# Side-chain substitutions in a minibinder for thiamine-phosphate synthase

The target was thiamine-phosphate synthase from Eubacteriales.

Target sequence: MDSMIHVVNIRRNKEIPIMKVSGRDLKLYAVTDRKWVGEQSLEEQIEEALAAGVTFLQLREKHMEKDELLEEAKRIGEIAKRHQVPFLIDDDVEMAIACGADGVHIGQKDMPPKRARELLGEDKILGVTARTLEQAKSAWEQGADYLGVGAAFPTSTKDDTEVITKETIREICEAVPIPVVVIGGITKEKIRELRNCKAAGVAVVSAIFASEDITGAVKSLKKEVEENLWAD

Starting minibinder: MSEELERIFKIMAENREKIKEDLKEKLKKIDLDDEEAREKVVEELFEKYKEAFPGIPDEILYQFLNSLVFQVEMESFPEYFRKR

Predicted structure:
Amino acid sequence: MDSMIHVVNIRRNKEIPIMKVSGRDLKLYAVTDRKWVGEQSLEEQIEEALAAGVTFLQLREKHMEKDELLEEAKRIGEIAKRHQVPFLIDDDVEMAIACGADGVHIGQKDMPPKRARELLGEDKILGVTARTLEQAKSAWEQGADYLGVGAAFPTSTKDDTEVITKETIREICEAVPIPVVVIGGITKEKIRELRNCKAAGVAVVSAIFASEDITGAVKSLKKEVEENLWAD
Amino acid sequence: MSEELERIFKIMAENREKIKEDLKEKLKKIDLDDEEAREKVVEELFEKYKEAFPGIPDEILYQFLNSLVFQVEMESFPEYFRKR
Repeated sequence: MDSMIHVVNIRRNKEIPIMKVSGRDLKLYAVTDRKWVGEQSLEEQIEEALAAGVTFLQLREKHMEKDELLEEAKRIGEIAKRHQVPFLIDDDVEMAIACGADGVHIGQKDMPPKRARELLGEDKILGVTARTLEQAKSAWEQGADYLGVGAAFPTSTKDDTEVITKETIREICEAVPIPVVVIGGITKEKIRELRNCKAAGVAVVSAIFASEDITGAVKSLKKEVEENLWAD
Repeated sequence: MSEELERIFKIMAENREKIKEDLKEKLKKIDLDDEEAREKVVEELFEKYKEAFPGIPDEILYQFLNSLVFQVEMESFPEYFRKR
């Protein structure tokens, strides 16, 4: 149940394509942030989050030296593999390949999605941030397997003027034939405001990693997505 | 965005609800925990709609149908969707 790999291998009558990313893979997407590391190491936080039910994982690290990041990414990849959770690297295609990650997520100011797809090959997952219908269609055309769409809500550390409406999120979800995860300012209490936007799930950072009880946070977020993100 | 791709988006938009209804009726008749049965529904609809939309590349039609399966599961079979 996949996307671009489907295309290359689908044309045979007896081979049913497998999507690299299904909608259920994106139900609860954790993005790391070292800012919230305290008594638990980042790896301990990730272990707890995955054990509690995170379905998709991105390592986001901005300030670590490359050799150190590579070793950490390999360790985190082993944790994700034990939990059977897809593991992506933020931005850095070369790092994703070098550490053996399942793929990469890129934003609008990173390399073009077509170039990232060329470097990754057809087997790795490519996620792309989109804020408009035009960006979403372009990312899909260029080989994205899923979209991160946002920001859904204001965040204290980012660009409040780039908050997009629920209607824009729904237009994107209905227009492109790949799954969408919603990101930006997501808290447990705000998930129901996204009801019927047609996204597969939500991506969160501080709602998980800033919590004193990561297990409880993950379980309650997952329950909110399951009960309140999409309607009967 | 090419004119051909815009035409494809239009065809998908105009036919989404009809195909979702077709999917919903077929999905009611299978055990949704049976992955092979679900894949056969998608293959069955692919063969049907490939004839109806000869200008849509196979890979795009498969993606479209799979995205619609997800939407139908989310909207009409939420207990199954939540378990997965």

Every structure and binding outcome here was computed, and none was measured.

## 1. Phe70Tyr

The first mutant carried Phe70Tyr, and the predicted verdict was an impaired binder. In the binder's third helix, Phe70 had rested against target Gly23 and Ala200. Tyrosine kept those neighbours, hydrogen-bonded to their backbones and reached target Arg24, but the binder moved on the target. Accommodating the hydroxyl may have cost more than the new bonds returned. The starting sequence remained the working design.

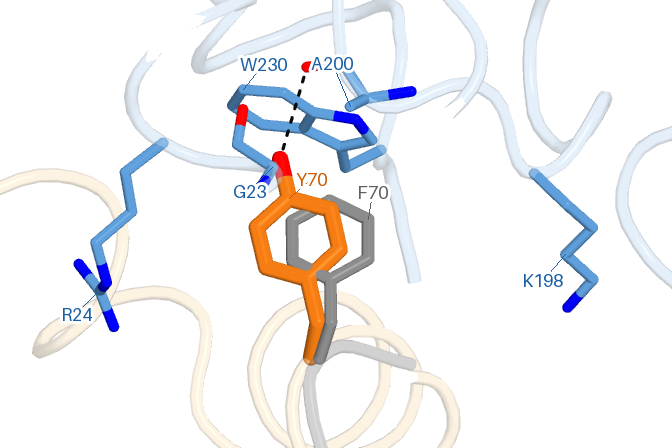
Phe70Tyr near target Gly23, Arg24 and Ala200, with the old side chain in gray, the new one in orange and target residues in blue. Only one of the repeated predictions is pictured each time, with dashes for its possible hydrogen bonds; a bond that most other predictions lack is treated as absent in the text.

## 2. Arg16Tyr and Phe70Met

From what the model said, Arg16Tyr with Phe70Met likely had little effect on binding. In the binder's first helix, Tyr16 still touched target Glu174 but lost arginine's hydrogen bond to its backbone. Met70 stayed beside target Gly23 and traded Ala200 for Pro179. The binder settled differently, and its Glu39 gained a salt bridge to target Arg11. Gains and losses may have cancelled, so neither substitution could be called neutral alone. Neither was kept.

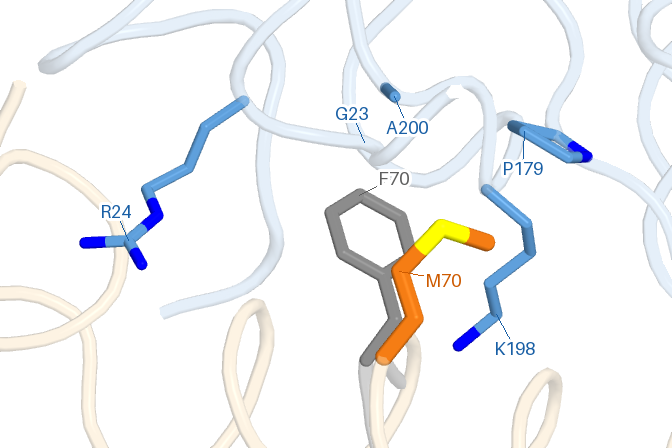
Phe70Met beside target Gly23, Pro179 and Ala200.

## 3. Glu39Leu and Met74Ala

When Glu39Leu and Met74Ala were introduced together, predicted binding improved. Glu39, in the binder's second helix, had only grazed target Ile16, whereas leucine lay against it, a natural pairing of hydrophobic side chains. In the third helix, Ala74 kept methionine's contact with target Trp230 but gave up Lys198, and binder Phe70 now met Trp230 too. This mutant could not divide the credit between its substitutions, and both entered the working design.

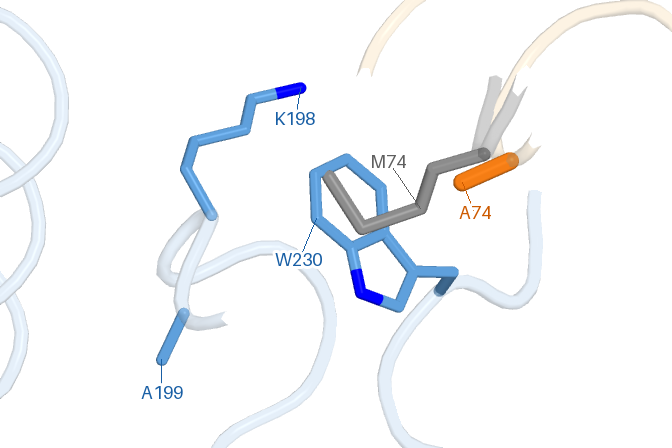
Met74Ala near target Lys198, Ala199 and Trp230.

## 4. Asn66Gln

Asn66Gln was a probable improvement in the model. Both amides, on the binder's third helix, touched target Met19, but glutamine also hydrogen-bonded to the backbone of target Pro17. Its extra methylene plausibly supplied the reach needed to find that loop's backbone oxygen. Binder Tyr62 also gained contact with target Ile16. Gln66 was carried forward.

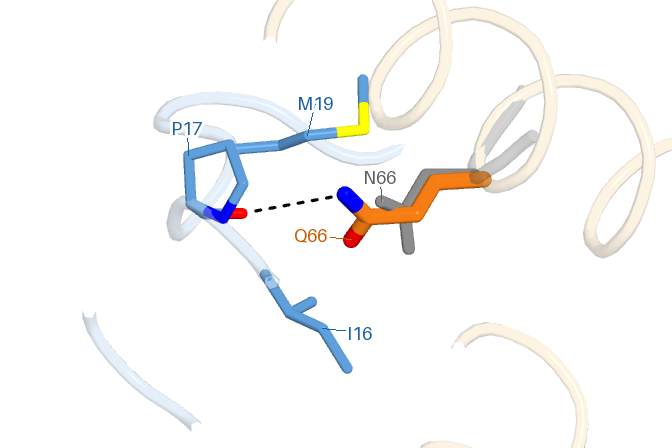
Asn66Gln alongside target Ile16, Pro17 and Met19.

## 5. Phe64Met

For Phe64Met, the computed verdict was an impaired binder. Phe64, in the binder's third helix, had leaned on target Pro177, which methionine hardly reached. A salt bridge between binder Glu73 and target Arg24 also disappeared. Aromatic rings often sit well against proline, and a flexible chain may have been a poor replacement for that flat surface. The working design kept Phe64.

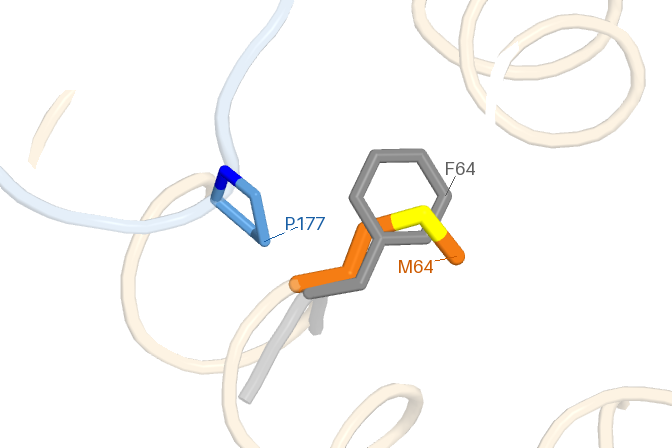
Phe64Met next to target Pro177.

## 6. Glu43Leu and Tyr62Arg

According to the model, Glu43Leu with Tyr62Arg likely diminished binding. In the binder's second helix, Glu43 had only brushed target Ile16, and leucine found Lys14 and Glu15 instead. In the third helix, Tyr62 had covered target Ile16 and Pro17, while arginine made no lasting contact. Removing a ring from that hydrophobic stretch was a plausible cause, though the two substitutions were not tested separately. Both were dropped.

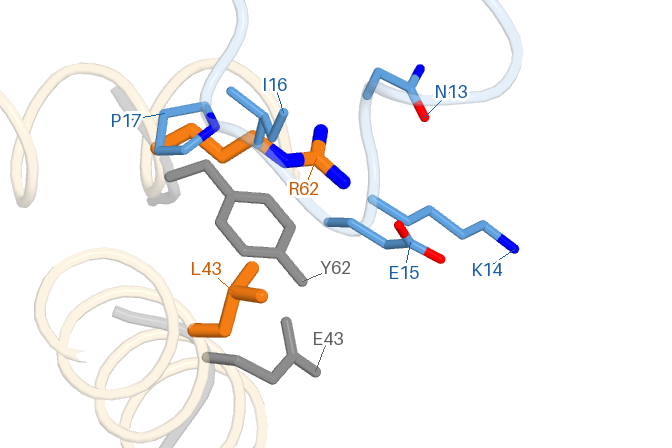
Tyr62Arg and Glu43Leu by target Lys14, Glu15, Ile16 and Pro17.

## 7. Gln66Val

With Gln66Val in the working design, predicted binding declined. Valine still touched target Met19, but its side chain could not hydrogen-bond to the Pro17 backbone. Binder Tyr62 and Phe64 also let go of target Pro17 and Pro177, respectively, and new links to target Arg11 apparently did not compensate. Asparagine and valine had now both trailed glutamine, suggesting that this position needed length as well as a hydrogen-bond donor. Gln66 stayed.

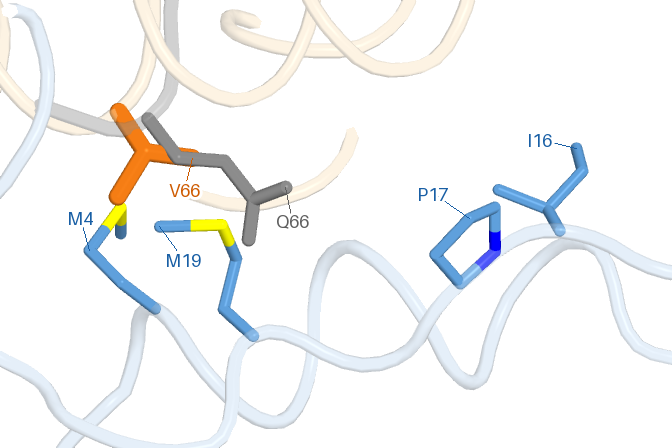
Gln66Val near target Ile16, Pro17 and Met19.

## 8. Ala74Met

Ala74Met, a return to the starting residue, came out as a probable improvement. Either side chain touched target Trp230, but methionine offered more hydrophobic surface to the indole ring, which may explain the gain. Elsewhere, binder Asp33 formed a salt bridge with target Arg24, the backbone of binder Leu32 hydrogen-bonded to the same arginine, and binder Leu39 reached target Ile18. Binder Phe70 and Gln71 left Trp230.

Met74 rejoined the working design. In hindsight, the third mutant's gain had probably come from Leu39.

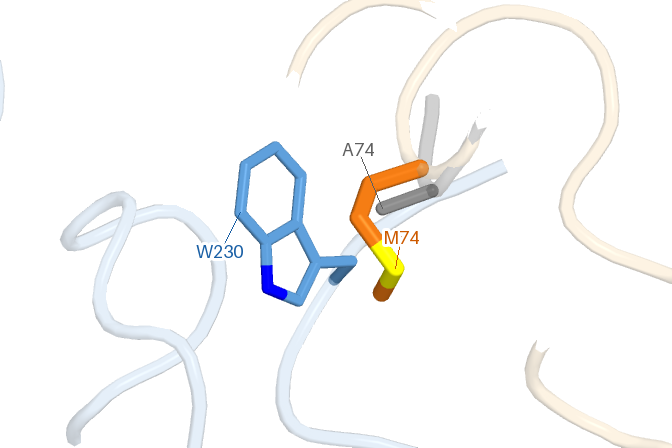
Ala74Met against target Trp230.

## 9. Phe9Glu

The predicted verdict on Phe9Glu was a severely impaired binder. From the binder's first helix, Phe9 had lain against target Lys137 and Trp140. Glutamate stayed with the lysine and formed a salt bridge, but lost the tryptophan. An exposed ion pair competes with water, and this one was probably worth far less than the aromatic contact it replaced. Phe9 was retained.

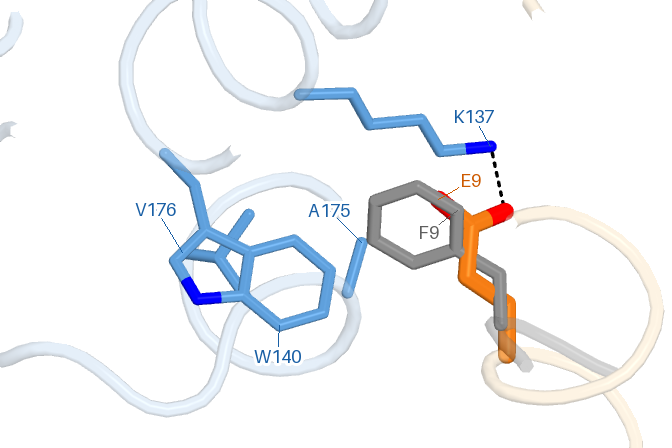
Phe9Glu beside target Lys137 and Trp140.

## 10. Leu5Ile

The model indicated that Leu5Ile likely left binding about the same. Leu5, a turn before Phe9 in the binder's first helix, had touched target Trp140 and Glu141, while isoleucine touched only Glu141. Leucine's share of the tryptophan therefore seemed to matter little. The working design was unchanged.

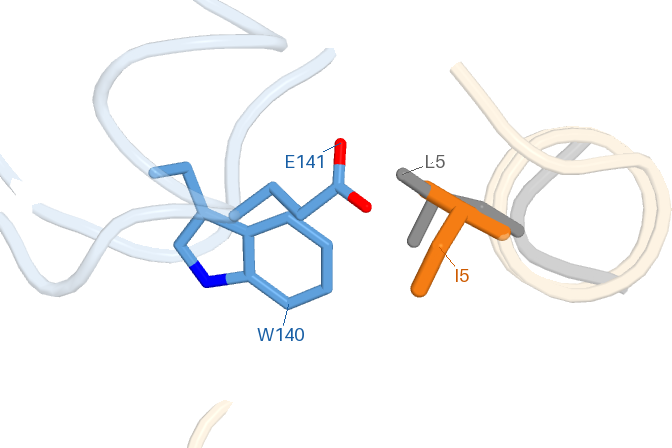
Leu5Ile near target Trp140 and Glu141.

## 11. Gln63Arg

When Gln63Arg was introduced, computed binding fell sharply. Gln63, in the binder's third helix, had fitted against target Met19 and Pro177 while hydrogen-bonding to Trp140. Arginine made only glancing contact with Trp140 and Pro177, and the binder changed position, separating its Met12 from Pro177 and its Leu39 from target Ile18. A longer, charged side chain seemed ill suited to this largely nonpolar site, and it could not accept a hydrogen bond from the indole as glutamine could. Gln63 was kept.

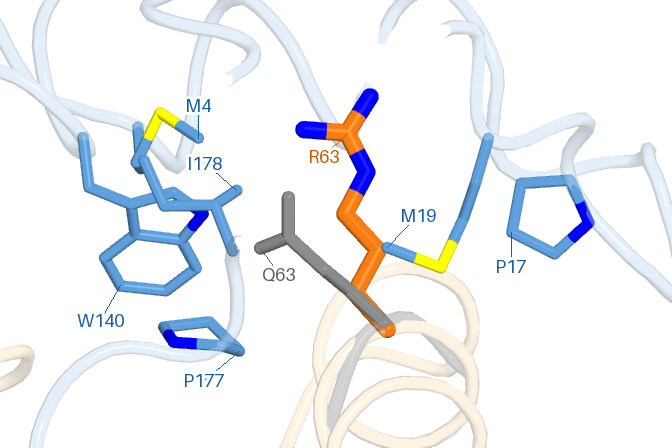
Gln63Arg among target Met19, Trp140, Pro177 and Ile178.

## 12. Met12Trp

Met12Trp was predicted to be a probable impairment. Met12, in the binder's first helix, had rested on target Pro177, whereas tryptophan merely skimmed Glu174 and Ala175. The binder was displaced, bringing its Glu17 near target Glu174 and its Lys20 near target Lys198, both like-charge pairings. Its Leu32 and Asp33 also lost target Arg24. The rigid indole may have been too bulky for the space methionine filled, and the substitution was discarded.

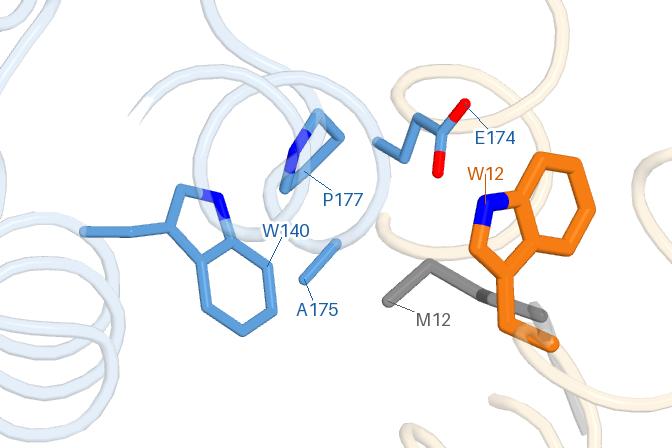
Met12Trp near target Glu174, Ala175 and Pro177.

## 13. Phe64Leu

For Phe64Leu, the model's verdict was an impaired binder. Leucine preserved the contact with target Pro177, so the local contacts did not explain the decline. Farther away, the links from binder Leu32 and Asp33 to target Arg24 gave way to contacts from binder Tyr80. With methionine and leucine both falling short, the ring's size or shape seemed to matter, perhaps partly in supporting the binder's own fold. Phe64 stayed in place.

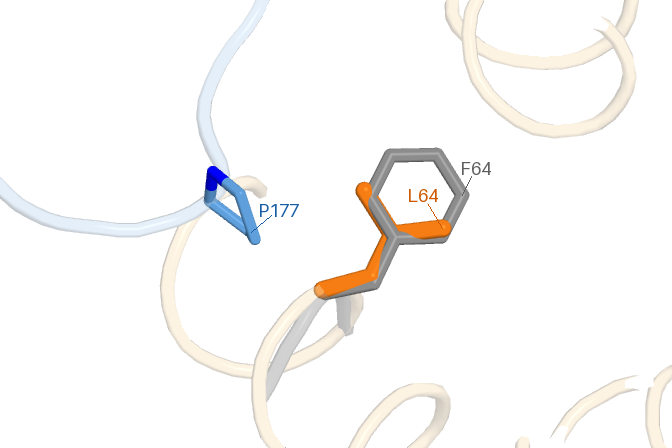
Phe64Leu next to target Pro177.

## 14. Leu39Lys

From what the model said, Leu39Lys likely diminished binding by a wide margin. Leucine had spanned target Ile16 and Ile18, but lysine scarcely met Ile16 and missed Ile18. The binder also lost links to target Arg24 and Lys27. Like the original glutamate, lysine engaged this patch poorly, suggesting that it called for a hydrophobic partner over a charge of either sign. The working design kept Leu39.

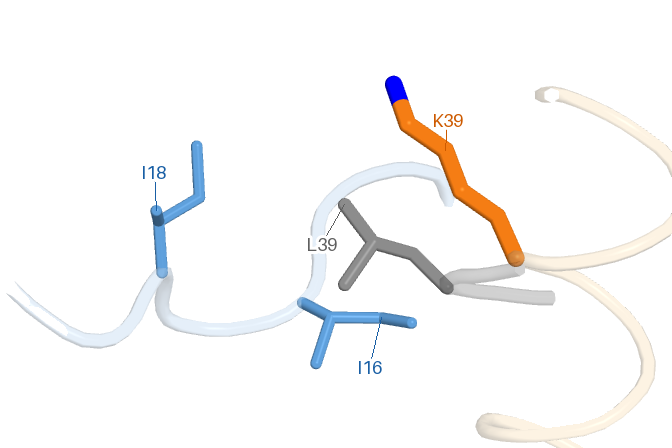
Leu39Lys beside target Ile16 and Ile18.

## 15. Leu5Gln

When Leu5Gln was introduced, predicted binding held steady. Like isoleucine, glutamine kept the contact with target Glu141 and gave up Trp140. That a polar side chain did about as well as the hydrophobic ones suggested a tolerant position at the rim of the interface. Leu5 was left as it was.

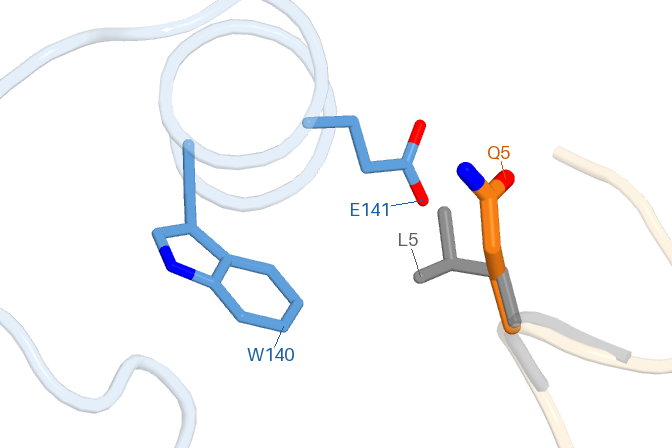
Leu5Gln near target Trp140 and Glu141.

## 16. Glu35Gln

Glu35Gln was a probable impairment in the prediction. Glu35, in the binder's second helix, had only a marginal contact with target Ile18, and glutamine had no consistent partner. So small a local change did not account for the outcome. Binder Leu32 and Asp33 again lost target Arg24, and binder Leu39 lost Ile18, so removing the charge may have acted indirectly on this part of the binder. The substitution was not kept.

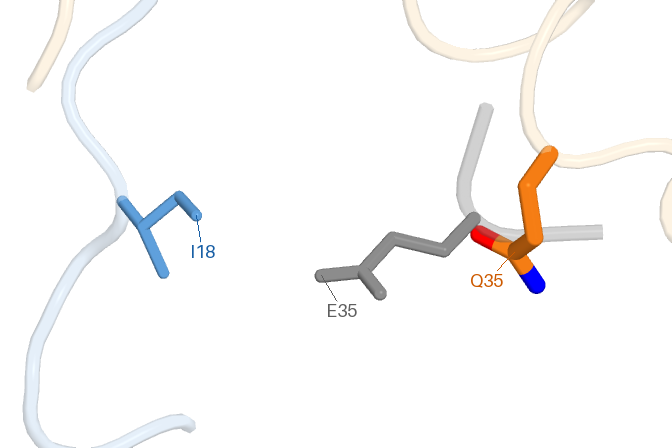
Glu35Gln near target Ile18.

## 17. Gln63Tyr

The computed verdict on Gln63Tyr was an impaired binder. Tyrosine touched a broader surface than glutamine had, covering target Pro17, Met19, Trp140, Pro177 and Ile178, but it lacked the hydrogen bond to Trp140. The binder moved, pulling its Met12 off Pro177 and its Leu32 and Asp33 off target Arg24. Tyrosine and arginine both enlarged the side chain, removed that bond and displaced the binder, so fit seemed to count for more than contact area. Gln63 remained.

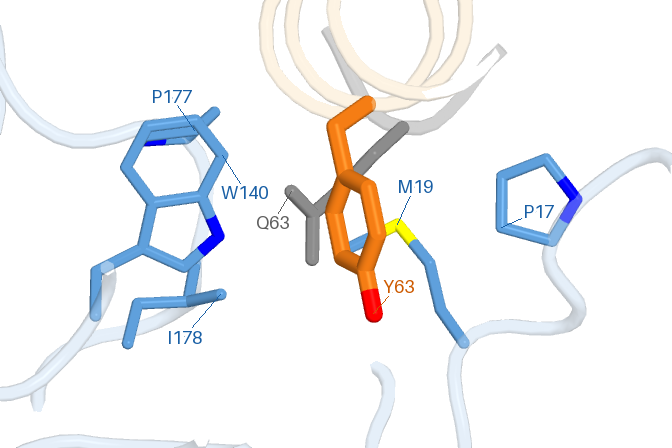
Gln63Tyr among target Pro17, Met19, Trp140, Pro177 and Ile178.

## What the predictions favored

The best design overall was the eighth mutant, which differed from the start only by Glu39Leu and Asn66Gln. It was predicted to bind far better than the starting sequence, and its interface was modelled with confidence.

Final minibinder: MSEELERIFKIMAENREKIKEDLKEKLKKIDLDDEEARLKVVEELFEKYKEAFPGIPDEILYQFLQSLVFQVEMESFPEYFRKR

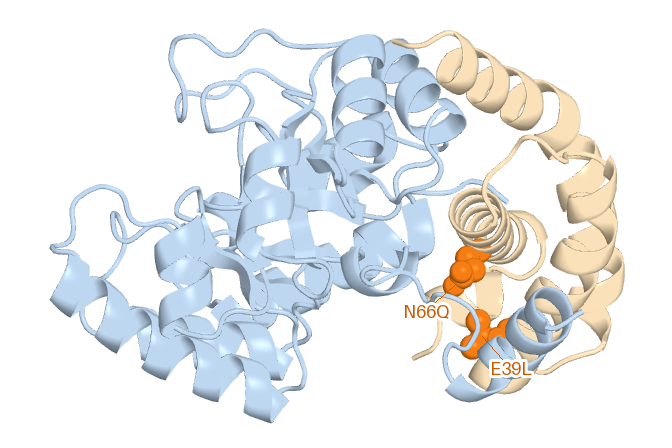
The whole final complex, with the target in pale blue, the binder in pale orange and the side chains that differ from the start as orange spheres.

Around target Trp140 and Pro177, the predictions favored aromatic rings at binder positions 9 and 64, a flexible methionine at 12, and a glutamine at 63 that could hydrogen-bond to the tryptophan. Along the target loop from Ile16 to Met19, they favored a hydrophobic leucine at binder position 39 and a glutamine at 66, long enough to reach the Pro17 backbone. Tyr62 also appeared worth keeping, though it was only changed as part of a pair.

Elsewhere on the binder, methionine was preferred to alanine at 74 against target Trp230, and phenylalanine to tyrosine at 70 against target Gly23 and Ala200. Glu35 was preferred to glutamine for unclear reasons, while position 5 tolerated both replacements. Links from binder Leu32 and Asp33 to target Arg24 vanished in several mutants predicted to be weaker, but were never tested directly.

The clearest thing to avoid was charge against the target's hydrophobic patches: the largest predicted losses came from charged substitutions at binder positions 9, 39 and 63. The predictions also went against extra bulk at 12, 63 and 70, where the binder moved out of position, sometimes despite gaining contacts.